Nanobody edits against the DUF2147 domain-containing protein: problems with worked solutions

The target is a DUF2147 domain-containing protein from Alphaproteobacteria, and the binder is a nanobody; each chain is numbered sequentially from its first residue.

Target sequence: MLPFLLLLAAAAPQSVEGLWLNDDKKGLVQIAPCGAKVCGRIVKVLSRDPKAPKTDVHNPNPALRGRGFVGLPVLTGFERDGNVWKNGRAYDPESGKSYKSTLQLNPDGSLRVTGCVLFICESRRWTRAR

Starting nanobody, the first baseline: QVQLVESGGGLVQAGGSLRLSCAASGATVSKLTMTWFRQAPGKEREFVAAVRWSSGSTTYLPSVKGRFTISRDNAKNTVYLQMSSLKPEDTAVYYCGGVEFKIYFFFGAEIYWGQGTQVTVSS

In silico complex, binder last:
């Protein structure tokens, strides 16, 4: 903290931007601005499951099925509304499916990633890498 | 594999009540969020209610909240939809559904459907 800023405790970041480890430790996702919105890409694959696909083979677009996971856009179109980033989509390359999604910081600085299907939602907790 | 069988539909007068049942079978039943959807003629399938099997947590379509109750019976692997104060606009085929979230990179969801049961509410 700079001298004037030493009065501020290190608060949890106000934005979801940054480098995140997913809750199953399968990879690192970089979340960053994409125009006026927020998006995320896989930057490292950590999974040791030999049965997990190594390329985007389940993508509904056959032309995309040969691409690897690193660099893959997996979070798209999130719009900030106060403390929640809404109206986004999460793409899961292992299943080839996308889910309507939201992002929100938890009080402890971890990331709540929520995916929904048929109005039924499930949340995952990601931790900031560092 | 999960199988879902609905029963309890029928014809009922406005203001009346019905209880729908959904018998579930399969090794992953306890991992499901159970749902009811409905589809009226010429309309898209509409969410009605859900219960997370593990916690009993429930969610309702606002227009049915207070009139419909979803519940589960672990011993019978059965989910119920108790419908009260029925209105003609509740007329639809009612579908039992199940959602199992699996651990993939982010999310995986498997969706299971029953064949539906007709509910008709007359004035």
């Amino acid at each position: 903290m700079l001298p004037f800023l030493l009065l501020l405790a290190a608060a949890a970041p106000q934005s979801v931007e940054g480098l995140w480890l997913n809750d199953d430790k399968k990879g690192l996702v970089q979340i960053a601005p994409c125009g006026a919105k927020v998006c995320g890409r896989i930057v490292k694959v950590l999974s040791r499951d030999p049965k997990a696909p190594k390329t985007d083979v389940h993508n509904p677009n056959p032309a995309l099925r040969g691409r690897g996971f690193v660099g893959l856009p997996v979070l798209t179109g999130f719009e900030r509304d106060g403390n929640v980033w809404k109206n986004g989509r999460a793409y899961d390359p292992e299943s080839g499916k996308s889910y309507k999604s939201t992002l929100q910081l938890n009080p402890d600085g971890s990331l709540r990633v929520t995916g929904c299907v048929l109005f039924i939602c499930e949340s995952r907790r990601w931790t900031r890498a560092r | 594999q999960v199988q879902l069988v609905e029963s309890g539909g029928g014809l009922v007068q406005a203001g009346g009540s019905l209880r729908l049942s959904c018998a579930a079978s399969g090794a992953t039943v306890s991992k499901l969020t159970m749902t009811w959807f409905r589809q009226a003629p010429g309309k898209e399938r509409e969410f009605v209610a859900a219960v997370r099997w593990s916690s009993g947590s429930t969610t309702y379509l606002p227009s049915v909240k207070g009139r419909f109750t979803i519940s589960r019976d672990n011993a019978k692997n059965t989910v119920y939809l108790q419908m009260s104060s029925l209105k003609p606009e509740d007329t639809a085929v009612y579908y039992c559904g199940g959602v199992e979230f699996k651990i993939y990179f982010f999310f995986g969801a498997e969706i299971y459907w029953g064949q539906g049961t007709q509910v008709t509410v007359s004035s």

Every structure and every outcome below is computed from predicted models of the binding interface; none has been measured.

1. Problem: Two CDR3 residues of the binder change together, F107V and A109V. Does the modelled interaction gain or lose? Solution: It gets much weaker, and the baseline stays as it is. In the baseline, Phe107 packs against target residues Tyr99, Val113, Thr114, Gly115, Glu122 and Arg124, while Ala109 packs on Tyr99 and forms a backbone hydrogen bond to it. With both valines in place, the model no longer positions either residue reliably. Losing the broad aromatic ring of Phe107 may contribute, but the pair cannot be separated here.

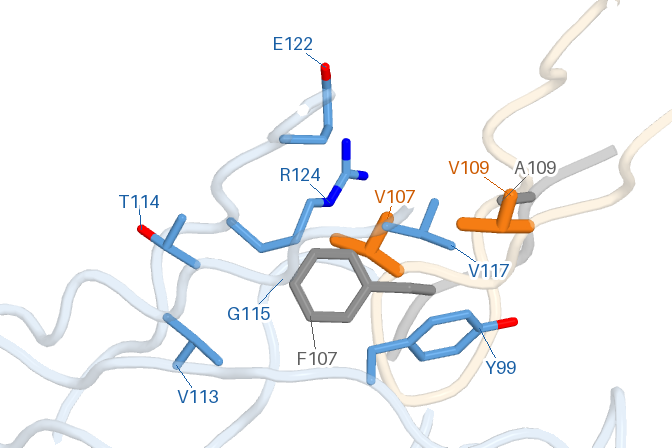
Close-up of F107V and A109V with target residues Tyr99, Val113, Thr114, Gly115, Val117, Glu122 and Arg124; the old side chains are gray, the new ones orange and the target's residues blue. The close-ups each come from a single predicted structure, whose polar contacts are dashed; the description keeps to bonds found in a majority of the models.

2. Problem: In CDR3, the edit I103V trims one aliphatic side chain to a slightly smaller one. What follows? Solution: The edit is predicted to be neutral, so the baseline is kept. Ile103 rests against the target's Asp24, and Val103 does the same. Elsewhere, the binder's Phe107 picks up a contact with Ala90. Two greasy side chains of similar size probably offer an aspartate much the same thing.

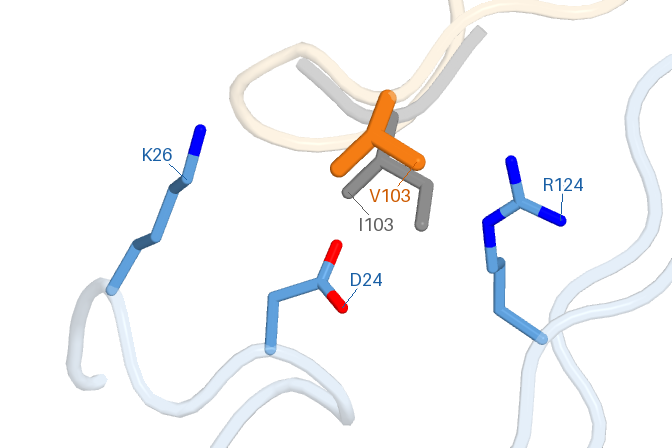
Close-up of I103V with target residues Asp24, Lys26 and Arg124.

3. Problem: F105V replaces an aromatic CDR3 residue with a small aliphatic one. How does the candidate compare? Solution: It is predicted to be deleterious, and the baseline stands. Phe105 packs on target residues Lys26, Gly27, Ile42, Phe69, Pro93 and Glu94, and its backbone hydrogen-bonds to Asn22, Asp92 and Glu94. Val105 retains only the bond to Asn22. The neighbouring Phe106 also loses its backbone hydrogen bond to Asp92. Valine is probably too small to fill the space phenylalanine occupied.

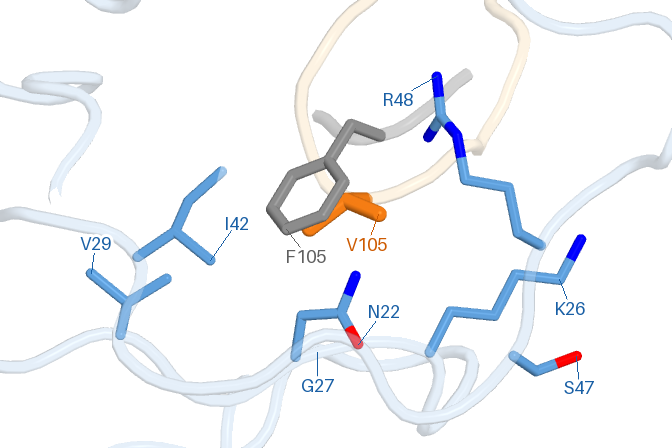
Close-up of F105V with target residues Asn22, Lys26, Gly27, Val29, Ile42, Ser47 and Arg48.

4. Problem: F101Y adds a hydroxyl to one CDR3 aromatic, while F105L swaps another for leucine. Does the pair help? Solution: No; the modelled interaction becomes far weaker, and neither edit is carried forward. Tyr101 gains side-chain hydrogen bonds to the target backbone at Gly115, Val117 and Ile120, but gives up packing on Ile120 and Cys121. Leu105 keeps just the Asn22 backbone bond and some packing on Lys26. The lost packing around position 105 may weigh more than the new bonds, though the blame cannot be divided from this candidate alone.

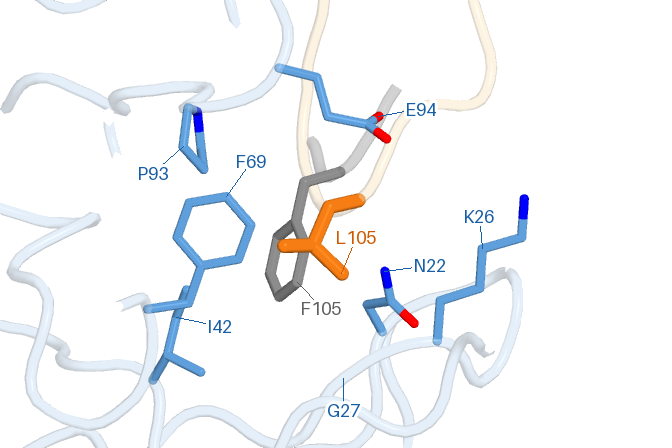
Close-up of F105L with target residues Asn22, Lys26, Gly27, Ile42, Phe69, Pro93 and Glu94.

5. Problem: Y104F removes a hydroxyl and F105I removes a ring, side by side in CDR3. What is the result? Solution: The pair is predicted to be strongly deleterious, leaving the baseline unchanged. Tyr104 originally packs on Glu94 and Ser95 of the target; Phe104 instead sits loosely near Asn22, Asp23 and Asp24. Ile105 gives up all of Phe105's packing and backbone bonds for a marginal approach to Trp126. Even Arg52, in CDR2, drops its hydrogen bond to the backbone of Cys121. The contacts suggest that the loop is displaced, but not which edit is responsible.

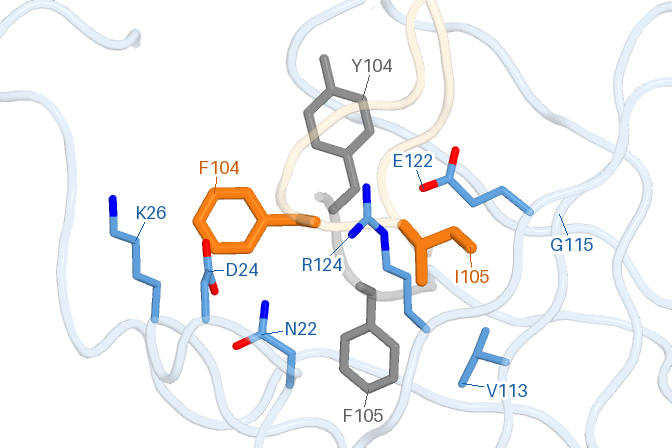
Close-up of Y104F and F105I, with the old binder laid onto the new pose, and target residues Asn22, Asp24, Lys26, Val113, Gly115, Glu122 and Arg124.

6. Problem: V99A shortens an aliphatic side chain near the start of CDR3. Is the loss tolerated? Solution: Not well: the modelled interaction gets weaker and the baseline is retained. Val99 packs on Ile120 of the target, and Ala99 still touches it. Farther along the loop, Phe105 loses its contact with Phe69. Alanine has less greasy surface to offer Ile120, which is a likely part of the cost.

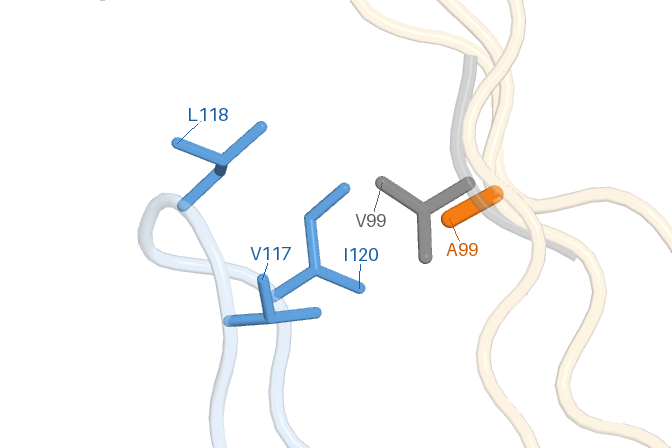
Close-up of V99A with target residues Val117, Leu118 and Ile120.

7. Problem: F101Y now appears by itself. Does a hydroxyl on this CDR3 ring pay its way? Solution: The edit is predicted to be deleterious, though less severely than when it was joined with F105L, so the baseline remains. Tyr101 hydrogen-bonds to the target backbone at Gly115, Val117 and Ile120 and still packs on Ile120, Cys121 and Glu122, losing only its packing on Val117. Phe107 even gains a backbone bond to Asp92. These contacts do not explain the decline; a cost of burying the polar hydroxyl is one possibility.

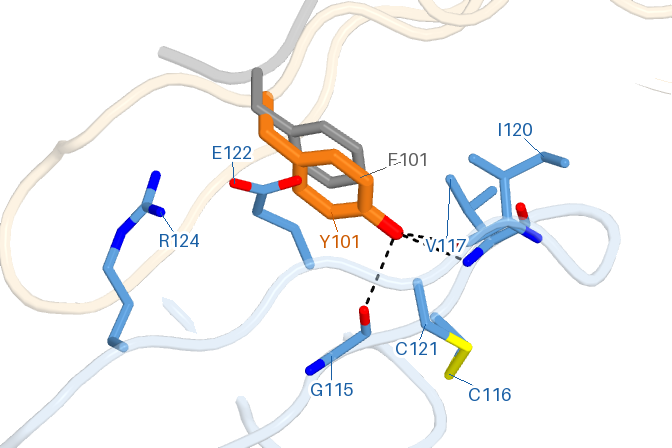
Close-up of F101Y with target residues Gly115, Cys116, Val117, Ile120, Cys121, Glu122 and Arg124.

8. Problem: F105D puts a negative charge where CDR3 had an aromatic ring. How does that fare? Solution: The modelled interaction weakens greatly, and the edit is dropped. Asp105 preserves the backbone bond to Asn22 but none of the packing of Phe105, and it lies close to Glu94 of the target, a like charge. Phe106 again loses its backbone bond to Asp92. Repulsion between the two acids, added to the missing greasy contact, plausibly accounts for the drop.

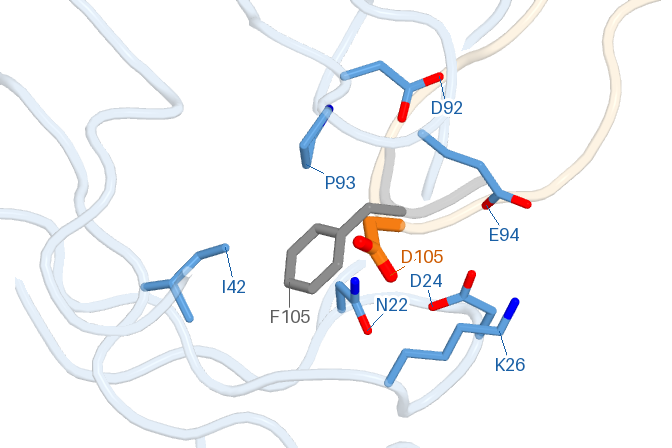
Close-up of F105D with target residues Asn22, Asp24, Lys26, Ile42, Asp92, Pro93 and Glu94.

9. Problem: F105E introduces an acid and F107Y a hydroxyl, both in CDR3. Better or worse? Solution: Much worse, by prediction, and the baseline holds. Neither Glu105 nor Tyr107 settles into a position the model trusts, so the packing of both phenylalanines can no longer be relied on. An acid facing the target's Glu94 would be unfavourable, as with Asp105, but the share owed to F107Y stays unknown.

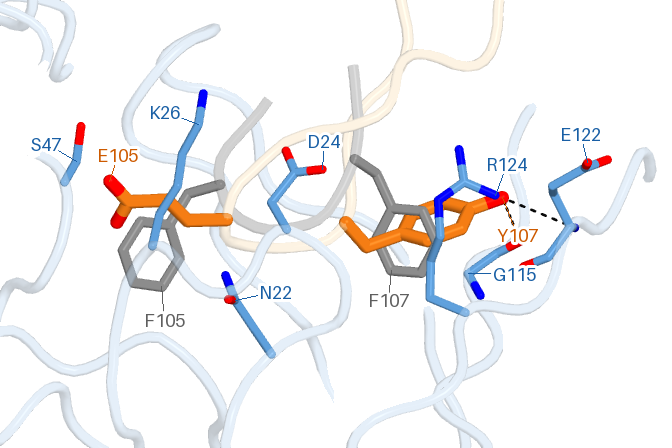
Close-up of F105E and F107Y with target residues Asn22, Asp24, Lys26, Ser47, Gly115, Glu122 and Arg124.

10. Problem: V99F enlarges the CDR3 residue that V99A made smaller. Does more greasy surface help? Solution: The edit is predicted to be strongly deleterious, and the baseline keeps Val99. The valine's contact with Ile120 is replaced by a phenylalanine whose placement is uncertain. Since the smaller alanine also does worse, the site seems to suit a side chain of about valine's size.

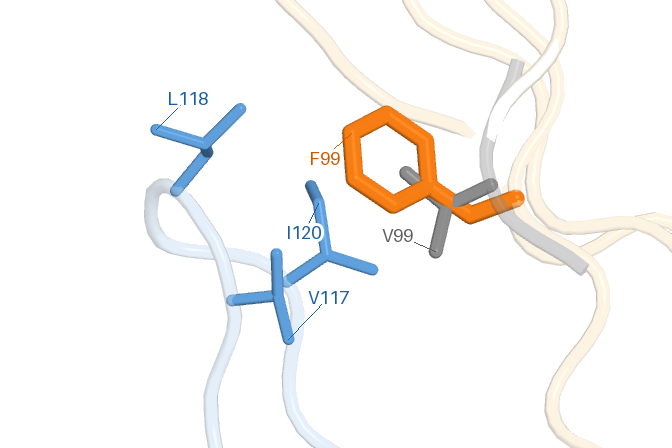
Close-up of V99F with target residues Val117, Leu118 and Ile120.

11. Problem: I103R exchanges a greasy CDR3 side chain for a long, positively charged one. What does the target make of it? Solution: The modelled interaction gets stronger, and Arg103 joins the baseline. Where Ile103 merely packed on Asp24, Arg103 forms salt bridges with both Asp23 and Asp24. It also comes near Arg124, a like charge, yet the overall change is favourable. Pairing a positive charge with two acids is the likely reason.

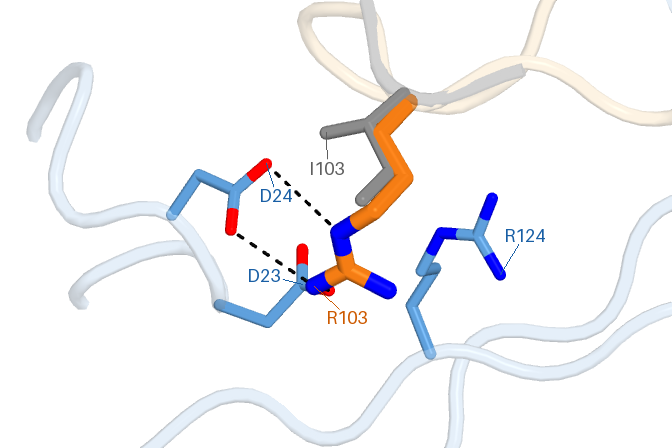
Close-up of I103R with target residues Asp23, Asp24 and Arg124.

12. Problem: With Arg103 in the baseline, Y104G strips the neighbouring CDR3 residue of its side chain. Is it missed? Solution: Apparently not: the edit is predicted to be neutral, and the baseline keeps Tyr104. The tyrosine packs on Asp92, Glu94 and Ser95 of the target, whereas Gly104 makes only marginal contact there. Arg103 loses its salt bridge with Asp23 but is no longer crowded by Arg124, and the framework's Phe37 gains Phe119. Such gains and losses may roughly cancel.

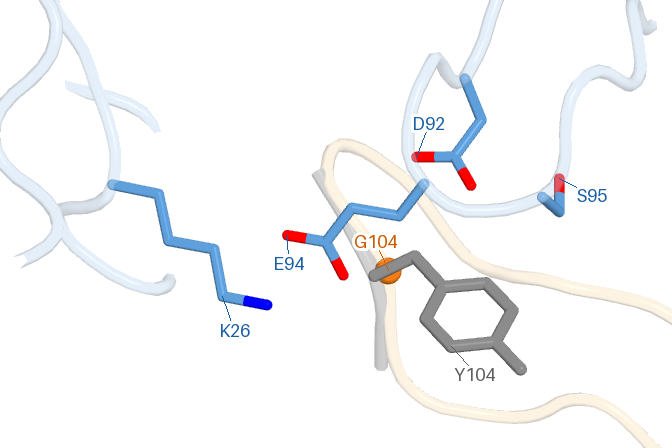
Close-up of Y104G with target residues Lys26, Asp92, Glu94 and Ser95.

13. Problem: F105L returns, this time alone and beside Arg103. Can leucine stand in for phenylalanine in CDR3? Solution: The modelled interaction is essentially unchanged, and the baseline is kept. Leu105 packs on Lys26, Phe69, Pro93 and Glu94 and keeps backbone bonds to Asn22 and Glu94, though not to Asp92. Contacts with Gly27, Val29 and Ile42 disappear. Leucine is bulky and greasy enough, it seems, to hold much of this site.

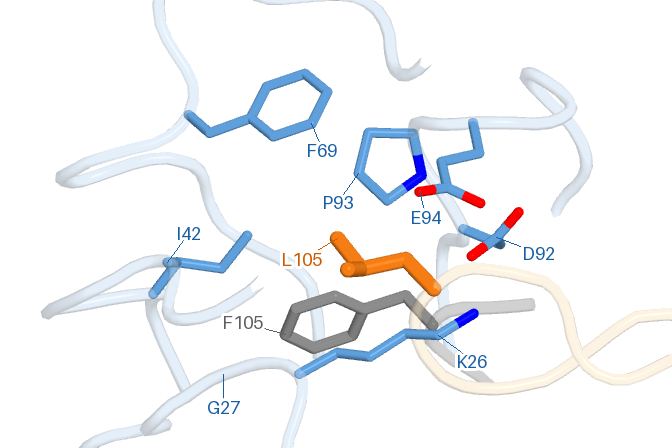
Close-up of F105L with target residues Lys26, Gly27, Ile42, Phe69, Asp92, Pro93 and Glu94.

14. Problem: R103Y trades the baseline's new CDR3 charge for an aromatic ring with a hydroxyl. Does it cost anything? Solution: On balance no; the edit is predicted to be neutral, and Arg103 stays. Its salt bridges with Asp23 and Asp24 vanish, but Tyr103 hydrogen-bonds to Glu122 and packs on Glu122 and Arg124. Lys102 loses its backbone bond to Arg124. Tyrosine may compensate by using a different patch of the target.

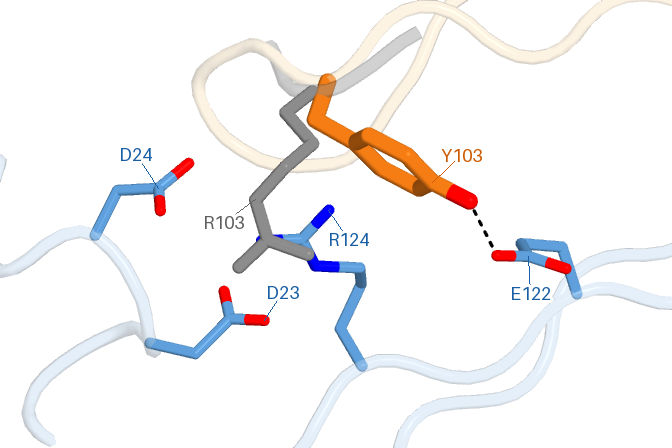
Close-up of R103Y with target residues Asp23, Asp24, Glu122 and Arg124.

15. Problem: Y104E and F106I replace two CDR3 aromatics at once, one with an acid and one with an aliphatic chain. What happens? Solution: The pair is predicted to be beneficial, and both edits enter the baseline alongside Arg103. Glu104 sits near two like charges, Asp92 and Glu94, which looks unhelpful. Ile106 keeps packing on Val74, Tyr91, Asp92 and Trp126 and retains the backbone bond to Asp92, while losing Leu75, Ala90 and Val113. Meanwhile the binder's Glu110 gains a salt bridge with Lys97, which may contribute. Which edit matters more is not resolved.

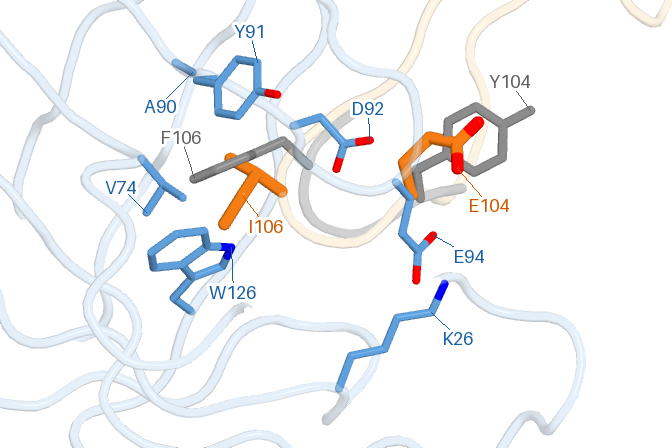
Close-up of Y104E and F106I with target residues Lys26, Val74, Ala90, Tyr91, Asp92, Glu94 and Trp126.

16. Problem: F105L is tested once more, now against the updated baseline. Does leucine do any better in this CDR3? Solution: It is again predicted to be neutral, so Phe105 remains. Leu105 keeps all three backbone bonds, to Asn22, Asp92 and Glu94, and packs on Lys26, Phe69, Pro93 and Glu94. It gives up Gly27, Ile42 and Val45, while Arg103 gains a backbone bond to Lys26. The retained greasy contact probably explains the tie.

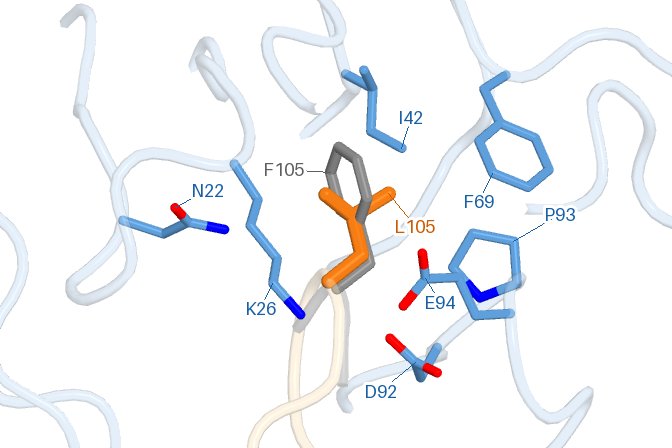
Close-up of F105L with target residues Asn22, Lys26, Ile42, Phe69, Asp92, Pro93 and Glu94.

17. Problem: V29I enlarges a CDR1 residue, and E110D shortens an acid in CDR3. Do they shift the balance? Solution: The modelled interaction barely moves, and the baseline is unaltered. Residue 29 has no steady contact with the target before or after. Asp110 makes the same salt bridge with Lys97 as Glu110. The charge is conserved, which fits the lack of change.

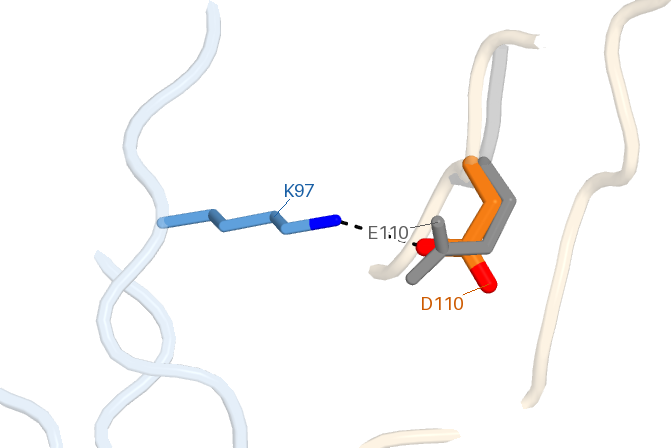
Close-up of E110D with target residue Lys97.

18. Problem: E110D is taken alone. Does the shorter acid in CDR3 matter without V29I? Solution: This edit too is predicted to be neutral, and Glu110 stays in the baseline. The salt bridge with Lys97 survives the change. Either acid appears able to supply the negative charge that the lysine calls for.

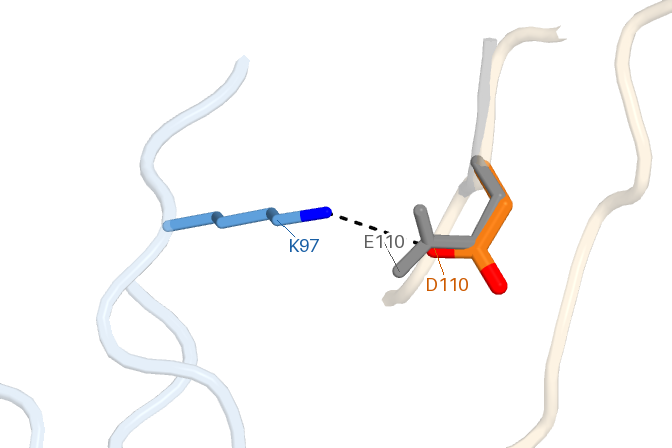
Close-up of E110D with target residue Lys97.

The best design overall is the baseline carrying I103R, Y104E and F106I. It is predicted to bind better than the starting nanobody, with only moderate confidence in its modelled interface.

Final sequence: QVQLVESGGGLVQAGGSLRLSCAASGATVSKLTMTWFRQAPGKEREFVAAVRWSSGSTTYLPSVKGRFTISRDNAKNTVYLQMSSLKPEDTAVYYCGGVEFKREFIFGAEIYWGQGTQVTVSS

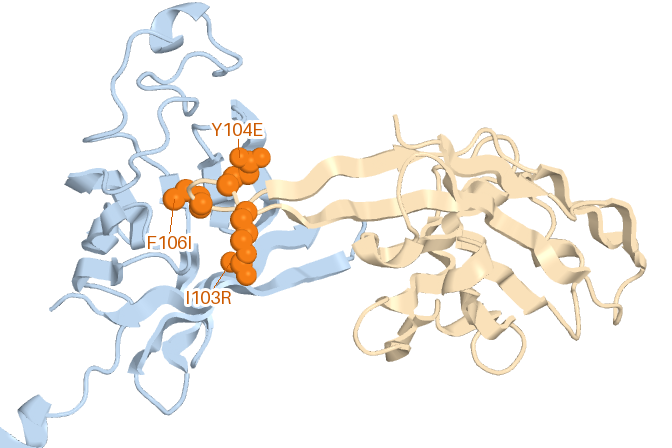
The whole final complex, with the target pale blue, the binder pale orange and the side chains that differ from the start shown as orange spheres.

What this target wants from a binder, as far as the predictions go, is a mostly greasy CDR3 with charges placed at its edges. Position 105 favors a large greasy side chain: phenylalanine and leucine come out level in the later baselines, while valine is worse and aspartate much worse. Position 101 favors phenylalanine over tyrosine, even though tyrosine adds hydrogen bonds. Position 99 favors valine, with alanine too small and phenylalanine probably too large. Phe107 makes broad contacts and is best left alone, although its edits were only tried in company and their own cost is uncertain.

Around that core, position 103 favors arginine, which can reach Asp23 and Asp24; tyrosine matches it through other contacts, and isoleucine and valine trail. Position 110 favors an acid, glutamate or aspartate, to pair with Lys97. Position 104 is more forgiving, since glycine equals tyrosine. Glutamate there and isoleucine at 106 are favored only as a pair, so neither should be credited alone. The predictions advise against an acid at 105, beside Glu94, and against shrinking the side chains that fill the greasy sites.